# Mutating a nanobody against a nucleoside deaminase

Our target was a nucleoside deaminase from Gammaproteobacteria.

Target sequence: PARRPFGAVLVRNDEIVAESVNTFHLSGDPTAHAELNAVRDLAARLGSAVLRECVIYASGQPCPMCLSALYLTGVREVFFANSN

Starting nanobody, numbered sequentially along the chain: QVQLVESGGGLVQAGGSLRLSCAASRSTSKILDMGWYRQAPGKQRELVADIFGRSTIDYADSVKGRFTIARDNAKNTAYLQMNSLKPEDTAVYYCNAHTAKGFAEQLWGQGTQVTVSS

In silico complex, binder last:
Amino acid sequence: PARRPFGAVLVRNDEIVAESVNTFHLSGDPTAHAELNAVRDLAARLGSAVLRECVIYASGQPCPMCLSALYLTGVREVFFANSN
Amino acid sequence: QVQLVESGGGLVQAGGSLRLSCAASRSTSKILDMGWYRQAPGKQRELVADIFGRSTIDYADSVKGRFTIARDNAKNTAYLQMNSLKPEDTAVYYCNAHTAKGFAEQLWGQGTQVTVSS
């Protein structure tokens, strides 16, 4: 299937601090969405508290799983590319 | 208002090389990604390469090992080095980017023709 323009990018204080793509095709994990991967990457590198200072930009509307993860971790705002 | 200005296309013999450039003009918005899609006559537009975030790169399988994407952040410019070109690489190549503007705003360049003769 066609790749979206980009996956997901976390921004803190106007700096990009993490980014990822969907990795289902690499790992076989159907939950390995770009948003979730980016959140997990940042938390592993800088600790989960940093996520409360971040906003996220995604290439498309986050699915319910990813949106729940973003709420759980306290990401401040969710922006995504408008398909229309 | 950000616009994407493309250059570098042309006609080349099979096995040759071309380098495409895409510059984002007058940008005060953070650029999330820059990359290229291509469209051959009668075909759907397809991803070629994208560089996003700080350093993550995604290539279409058909170009891996032959094409290299790079970015000069100081100039808001991406470059696509296309080596070992094949006739099937013939297409219009469109620069694509997203900017952070309260949402991820998508931008497209005007397209540049690449023609690879056998």

Every structure here was modeled, so each effect on binding is a prediction, not a measurement.

## Step 1: D to E at position 50, D to T at position 58

Lengthening one of the binder's CDR2 acids and removing another was predicted to weaken binding. D50 had rested against target P5, and D58 had formed a salt bridge with target R3, which threonine cannot make. The variant could not be placed reliably, so the start remained our working design.

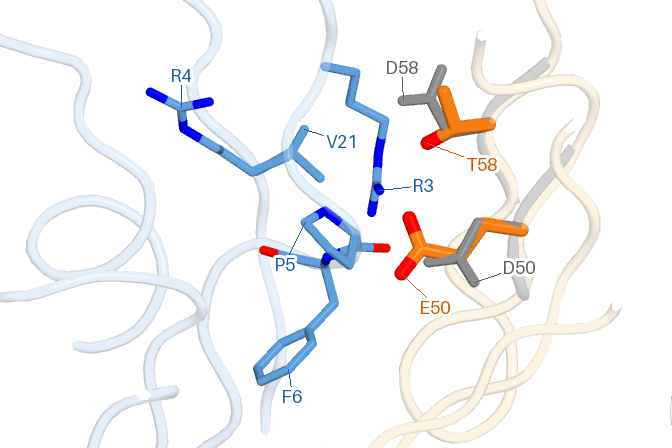
Binder positions 50 (D to E) and 58 (D to T) are overlaid on the earlier pose near target R3 and P5, with old side chains gray, new ones orange and target residues blue. Here and below, any dashes link polar atoms that lie close in one sampled model; the discussion ignores those that don't recur across predictions.

## Step 2: K to R at position 101, G to R at position 102

The calculation disfavored these two arginines in CDR3. Binder K101 had held no lasting contact, and G102 had only grazed target F79. With no trustworthy pose for the variant, the contacts left the result unexplained.

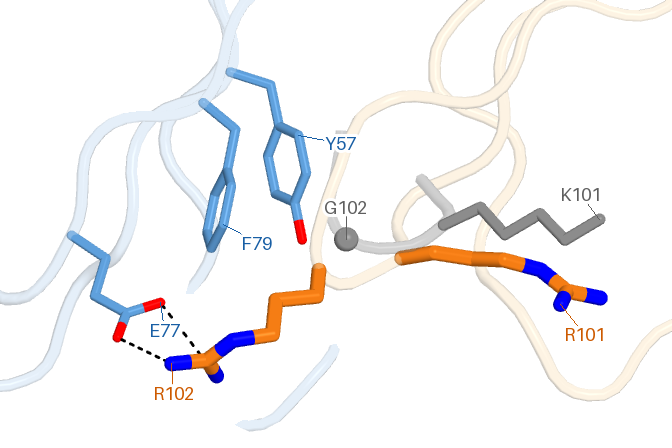
Binder positions 101 (K to R) and 102 (G to R) appear with target Y57, E77 and F79.

## Step 3: L to I at position 32, R to F at position 54

This pair, in CDR1 and CDR2, was expected to weaken binding. Binder L32 had nestled against target F6, V9 and Y57, while R54 had made a salt bridge with target E19 and a hydrogen bond to the V17 backbone. Isoleucine branches earlier than leucine, and phenylalanine offers neither polar interaction, but no dependable pose emerged to show which mattered.

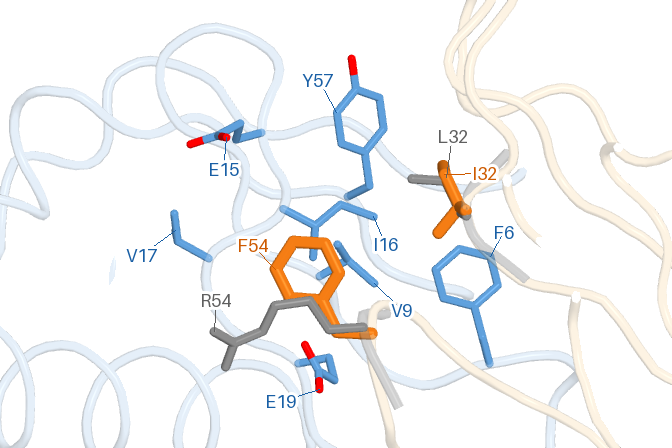
Binder positions 32 (L to I) and 54 (R to F) are overlaid on the earlier pose near target F6, V9, E19 and Y57.

## Step 4: F to L at position 52, R to L at position 54

Two leucines in CDR2 were predicted to strengthen binding, and this became the working design. Binder position 52 kept target F6 and E19 and exchanged V21 for V9. Position 54 lost its salt bridge but kept its backbone hydrogen bond to target E19, and binder S55 added another.

That arginine had also sat near target R45, so removing it may have eased a repulsion. Yet phenylalanine removed the charge too, so side-chain shape or the accompanying mutation probably mattered.

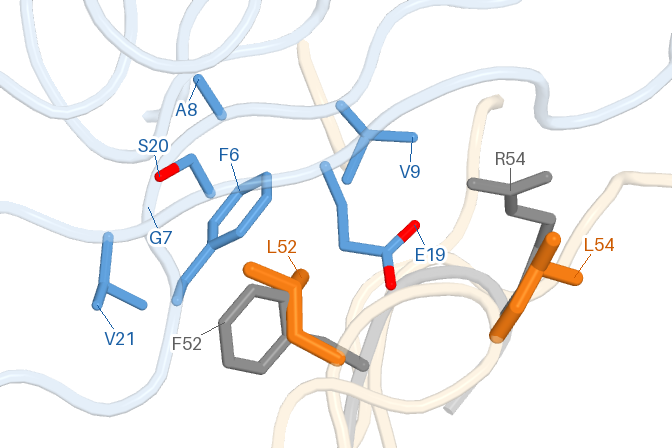
Binder positions 52 (F to L) and 54 (R to L) appear with target F6, V9, E19 and V21.

## Step 5: K to V at position 30, D to G at position 58

The calculation favored dropping these two charges, and we carried both mutations forward. In CDR1, V30 gave up lysine's salt bridge with target E15 and lay against D14 and I16, whose greasy side chain plausibly suits valine. G58 lost the bridge to target R3, but binder Y37 now touched R3, and D50 paired with target R4. So the acid at 58 was dispensable here.

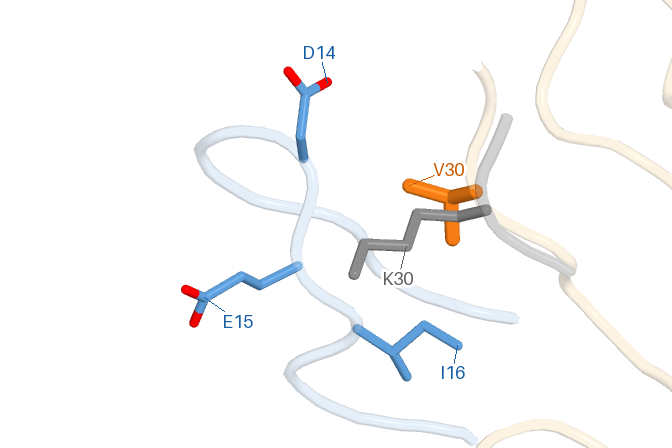
Binder position 30 (K to V) appears with target D14, E15 and I16.

## Step 6: D to R at position 33, A to L at position 104

These larger side chains in CDR1 and CDR3 were strongly disfavored. Both original residues had touched target F6, and binder A104 had also met target A81. Crowding, or a positive charge near the target's arginines, could be responsible, though the variant's pose was too uncertain to tell.

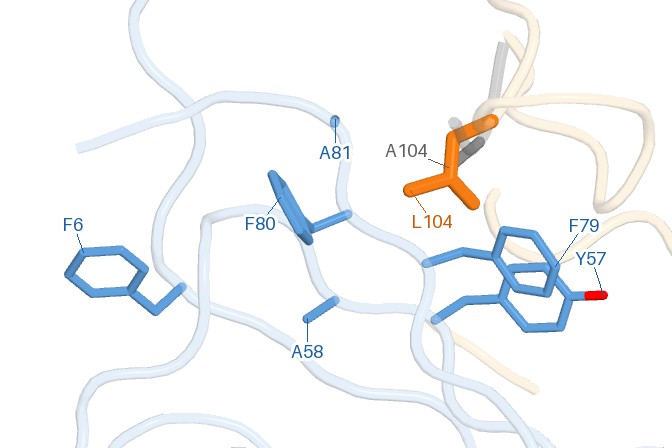
Binder position 104 (A to L) appears with target F6, F80 and A81.

## Step 7: L to R at position 52, K to I at position 101

Predicted binding weakened sharply with this pair. Binder L52 had covered target F6, G7, V9 and E19, whereas K101 had merely brushed target Y57. No reliable pose was found, but a long, charged residue on that largely nonpolar patch seemed the likelier problem.

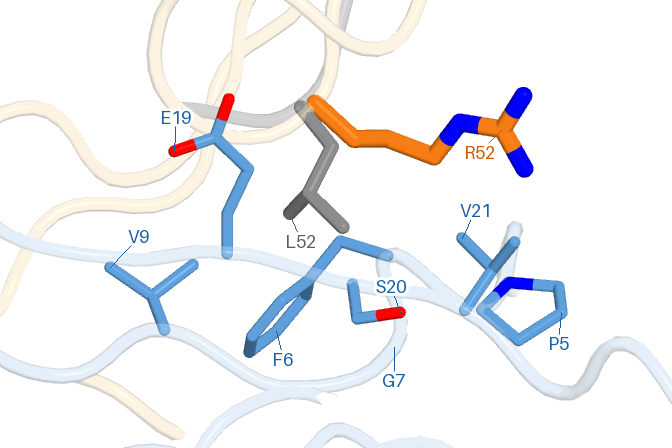
Binder position 52 (L to R) appears with target F6, G7, V9 and E19.

## Step 8: K to E at position 101, Q to W at position 106

A charge reversal and a bulky ring in CDR3 were heavily disfavored by the calculation. Both sites had been peripheral, with binder K101 skimming target Y57 and Q106 skimming target R3 and N84. Such light contacts did not explain the result, and the variant found no convincing placement.

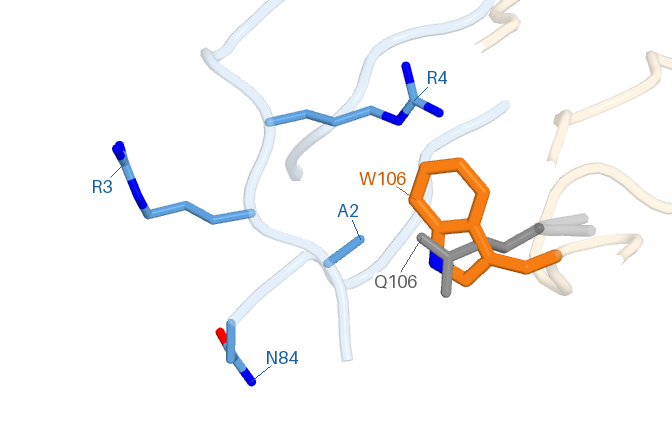
Binder position 106 (Q to W) appears with target R3, R4 and N84.

## Step 9: D to E at position 33, S to A at position 55, K to L at position 101

These three mutations, one per CDR, left predicted binding essentially unchanged, so we kept the working design. Binder E33 stayed on target F6 and added a salt bridge to R3. A55 lost serine's side-chain hydrogen bond to target E19 but kept the backbone one, and L101 made no lasting contact. Gains and losses may have canceled.

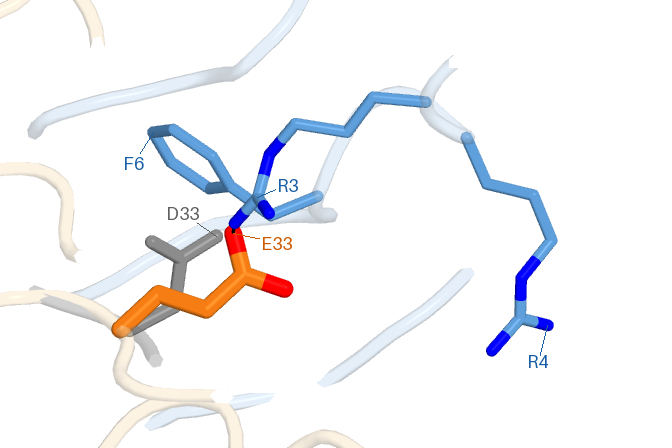
Binder position 33 (D to E) appears with target R3, R4 and F6.

## Step 10: H to Q at position 98, G to L at position 102

This CDR3 pair was predicted to weaken binding greatly. Binder H98 had leaned on target R3 and F6, while G102 had lightly touched target F79 and F80. Losing histidine's flat ring or glycine's flexibility could have hurt, but the variant offered no firm pose to check.

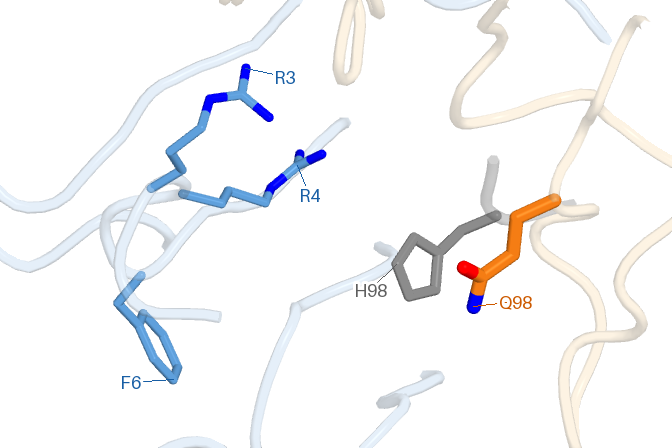
Binder position 98 (H to Q) appears with target R3, R4 and F6.

## Step 11: F to G at position 103, Q to E at position 106

The calculation favored this CDR3 pair, which entered the working design. Binder F103 had pressed against target F80, and glycine only brushed that region. Meanwhile, E106 turned a glancing contact with target R3 into a salt bridge. The charge pairing may have helped, as may removing the bulky ring; this step could not separate them.

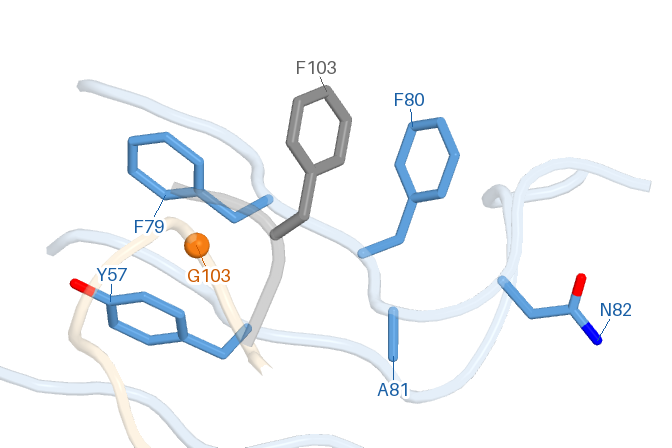
Binder position 103 (F to G) appears with target Y57, F79, F80 and A81.

## Step 12: D to R at position 33, D to E at position 50

Replacing these aspartates in CDR1 and CDR2 was strongly disfavored. Binder R33 left target F6 and sat near the like-charged R4, while E50 touched target P5 and lost aspartate's salt bridge with R4. The pose shifted, pulling binder L32 off target V9 and L52 off F6. Repulsion and the lost bridge were both plausible causes.

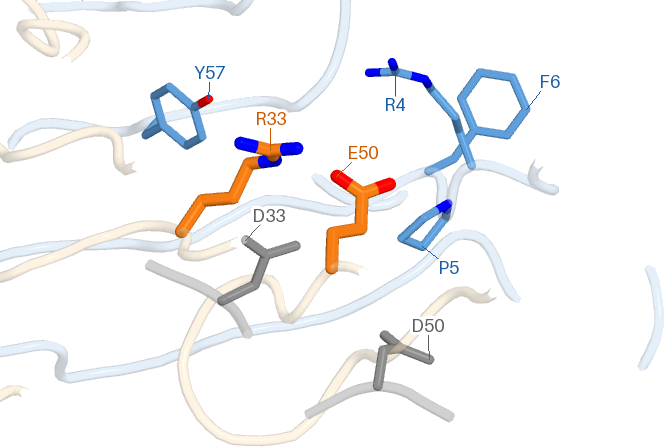
Binder positions 33 (D to R) and 50 (D to E) appear with target R4, P5 and F6.

## Step 13: G to R at position 102, G to A at position 103

Giving both CDR3 glycines side chains was predicted to weaken binding. Binder R102 gained contact with target F79, and A103 only grazed F79 and F80. Elsewhere, binder L52 lost target S20. The new contact did not pay off, perhaps because the loop had less freedom to bend.

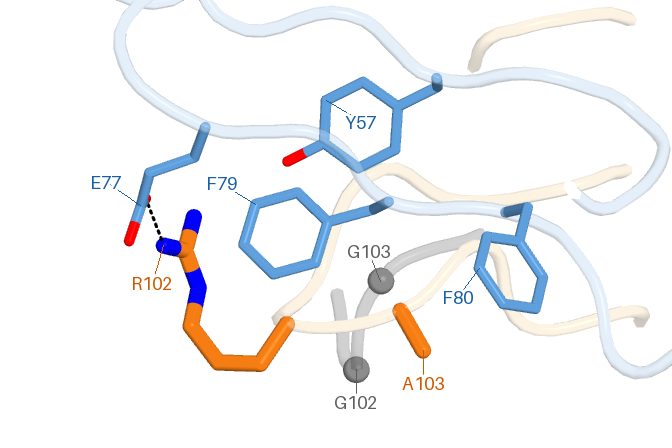
Binder positions 102 (G to R) and 103 (G to A) appear with target Y57, F79 and F80.

## Step 14: D to R at position 33, G to R at position 102

With these two arginines, computed binding fell steeply. Position 102 had no lasting contact before or after. Binder R33 again traded target F6 for a place near R4, and the pose moved, costing L32 its contact with target V9 and L52 its contact with F6. The repeated pattern pointed to repulsion at 33, although that mutation was never tested alone.

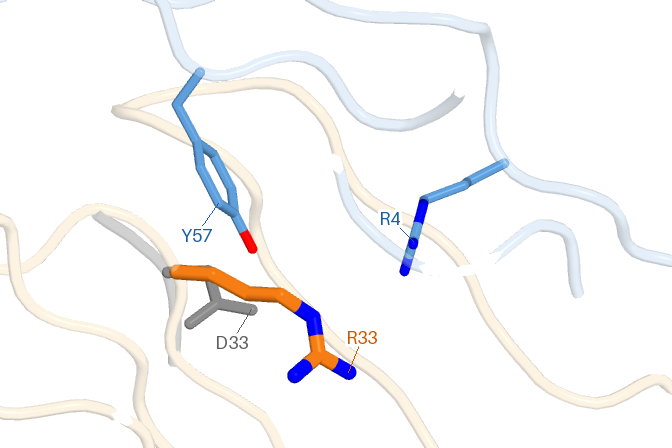
Binder position 33 (D to R) appears with target R4 and Y57, with the old binder overlaid on the new pose.

## Step 15: L to A at position 54, S to R at position 55, G to F at position 103

The calculation disfavored this trio across CDR2 and CDR3. Binder A54 lost leucine's contact with target I16, and R55 kept only the backbone hydrogen bond to target E19. The restored F103 lay against target F79 and F80, but any benefit was apparently outweighed.

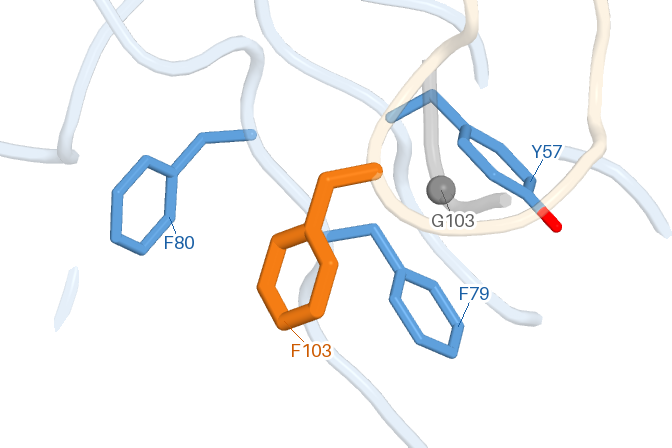
Binder position 103 (G to F) appears with target Y57, F79 and F80.

## Step 16: I to T at position 31, L to I at position 32, G to A at position 53

These modest changes in CDR1 and CDR2 were predicted to weaken binding. Binder T31 still just brushed target I16, and I32 kept leucine's partners. A53 gained packing against target I16 and a backbone hydrogen bond to E19, but its neighbor L52 lost target V9 and S20. The added methyl may have displaced the loop, though the contacts gave no clear answer.

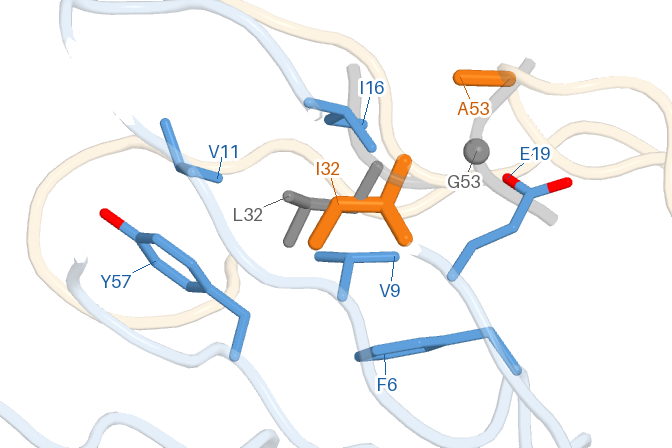
Binder positions 32 (L to I) and 53 (G to A) appear with target F6, V9, I16 and E19.

## Step 17: L to V at position 52, T to N at position 56, G to D at position 103

This combination in CDR2 and CDR3 was predicted to strengthen binding and became the working design. The smaller V52 held target F6 and reached V21, giving up leucine's other contacts. Binder N56 left target E19 to hydrogen-bond with R3 and touch V21.

Binder D103 lay against target F80 and hydrogen-bonded to its backbone, while A104 added a backbone-to-backbone bond there. Securing CDR3 along that strand may have helped, but the three mutations shared the credit.

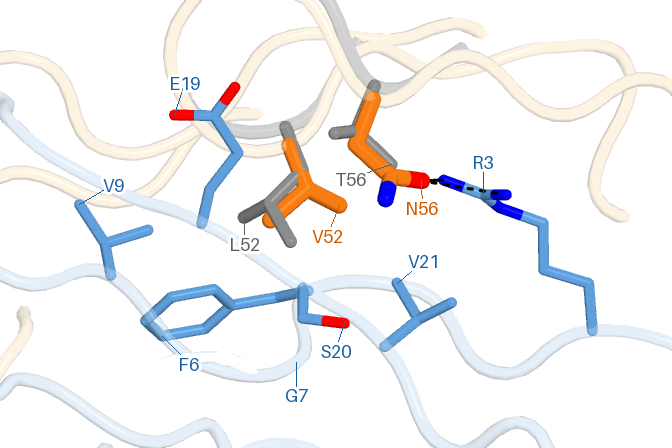
Binder positions 52 (L to V) and 56 (T to N) appear with target R3, F6, E19 and V21.

## Step 18: G to S at position 53, A to L at position 100

Enlarging these residues in CDR2 and CDR3 was strongly disfavored. Binder G53 had sat lightly against target V9, I16 and E19, and A100 had packed against target Y57. Either spot may have lacked room, but the variant could not be positioned with any certainty.

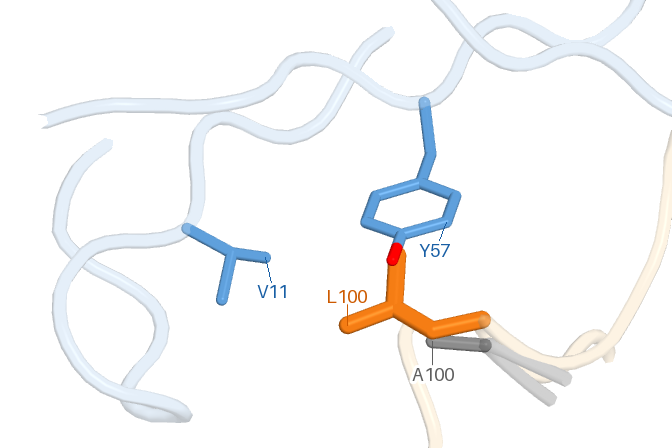
Binder position 100 (A to L) is overlaid on the earlier pose near target V11 and Y57.

## What this target wants from a binder

The best design came from step 17 and carried V30, V52, L54, N56, G58, D103 and E106. The calculation favored it far above the start, with moderate confidence in its interface.

Final sequence: QVQLVESGGGLVQAGGSLRLSCAASRSTSVILDMGWYRQAPGKQRELVADIVGLSNIGYADSVKGRFTIARDNAKNTAYLQMNSLKPEDTAVYYCNAHTAKGDAEELWGQGTQVTVSS

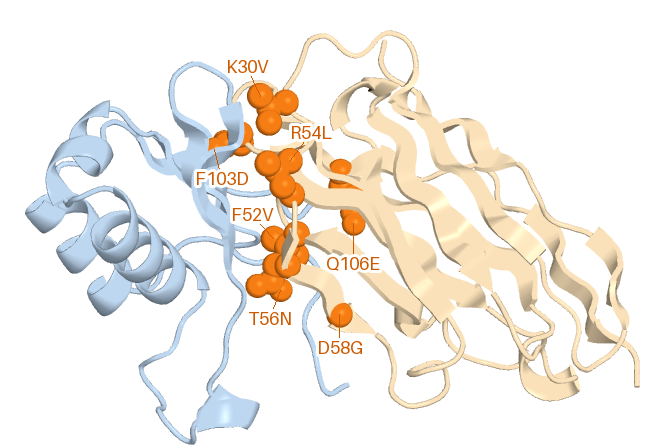
The final complex shows the target in pale blue and the binder in pale orange, with side chains that differ from the start as orange spheres.

Because mutations always came in groups, the lessons for single positions are inferences. At the center, the predictions favor surrounding target F6 with binder L32, D33, V52, H98 and A104. They favor aliphatic side chains at binder 30, 32, 52 and 54, covering target V11, V9, V21 and I16, and small alanines at 100 and 104, against target Y57 and A81.

At the edges, they favor hydrogen bonds from binder L54 and S55 to target E19, and from D103 and A104 to the backbone of target F80. Near target R3 and R4, they favor acidic or polar partners: an acid at binder 33, aspartate at 50 and asparagine at 56. Binder E106 also arrived in a favored step, though its salt bridge was not among the final contacts.

Above all, the predictions argue against arginine at binder 33. They also discourage arginine at 52, glutamate at 50, isoleucine at 32, larger residues at 100 and 104, and replacing the glycines at 53 and 102.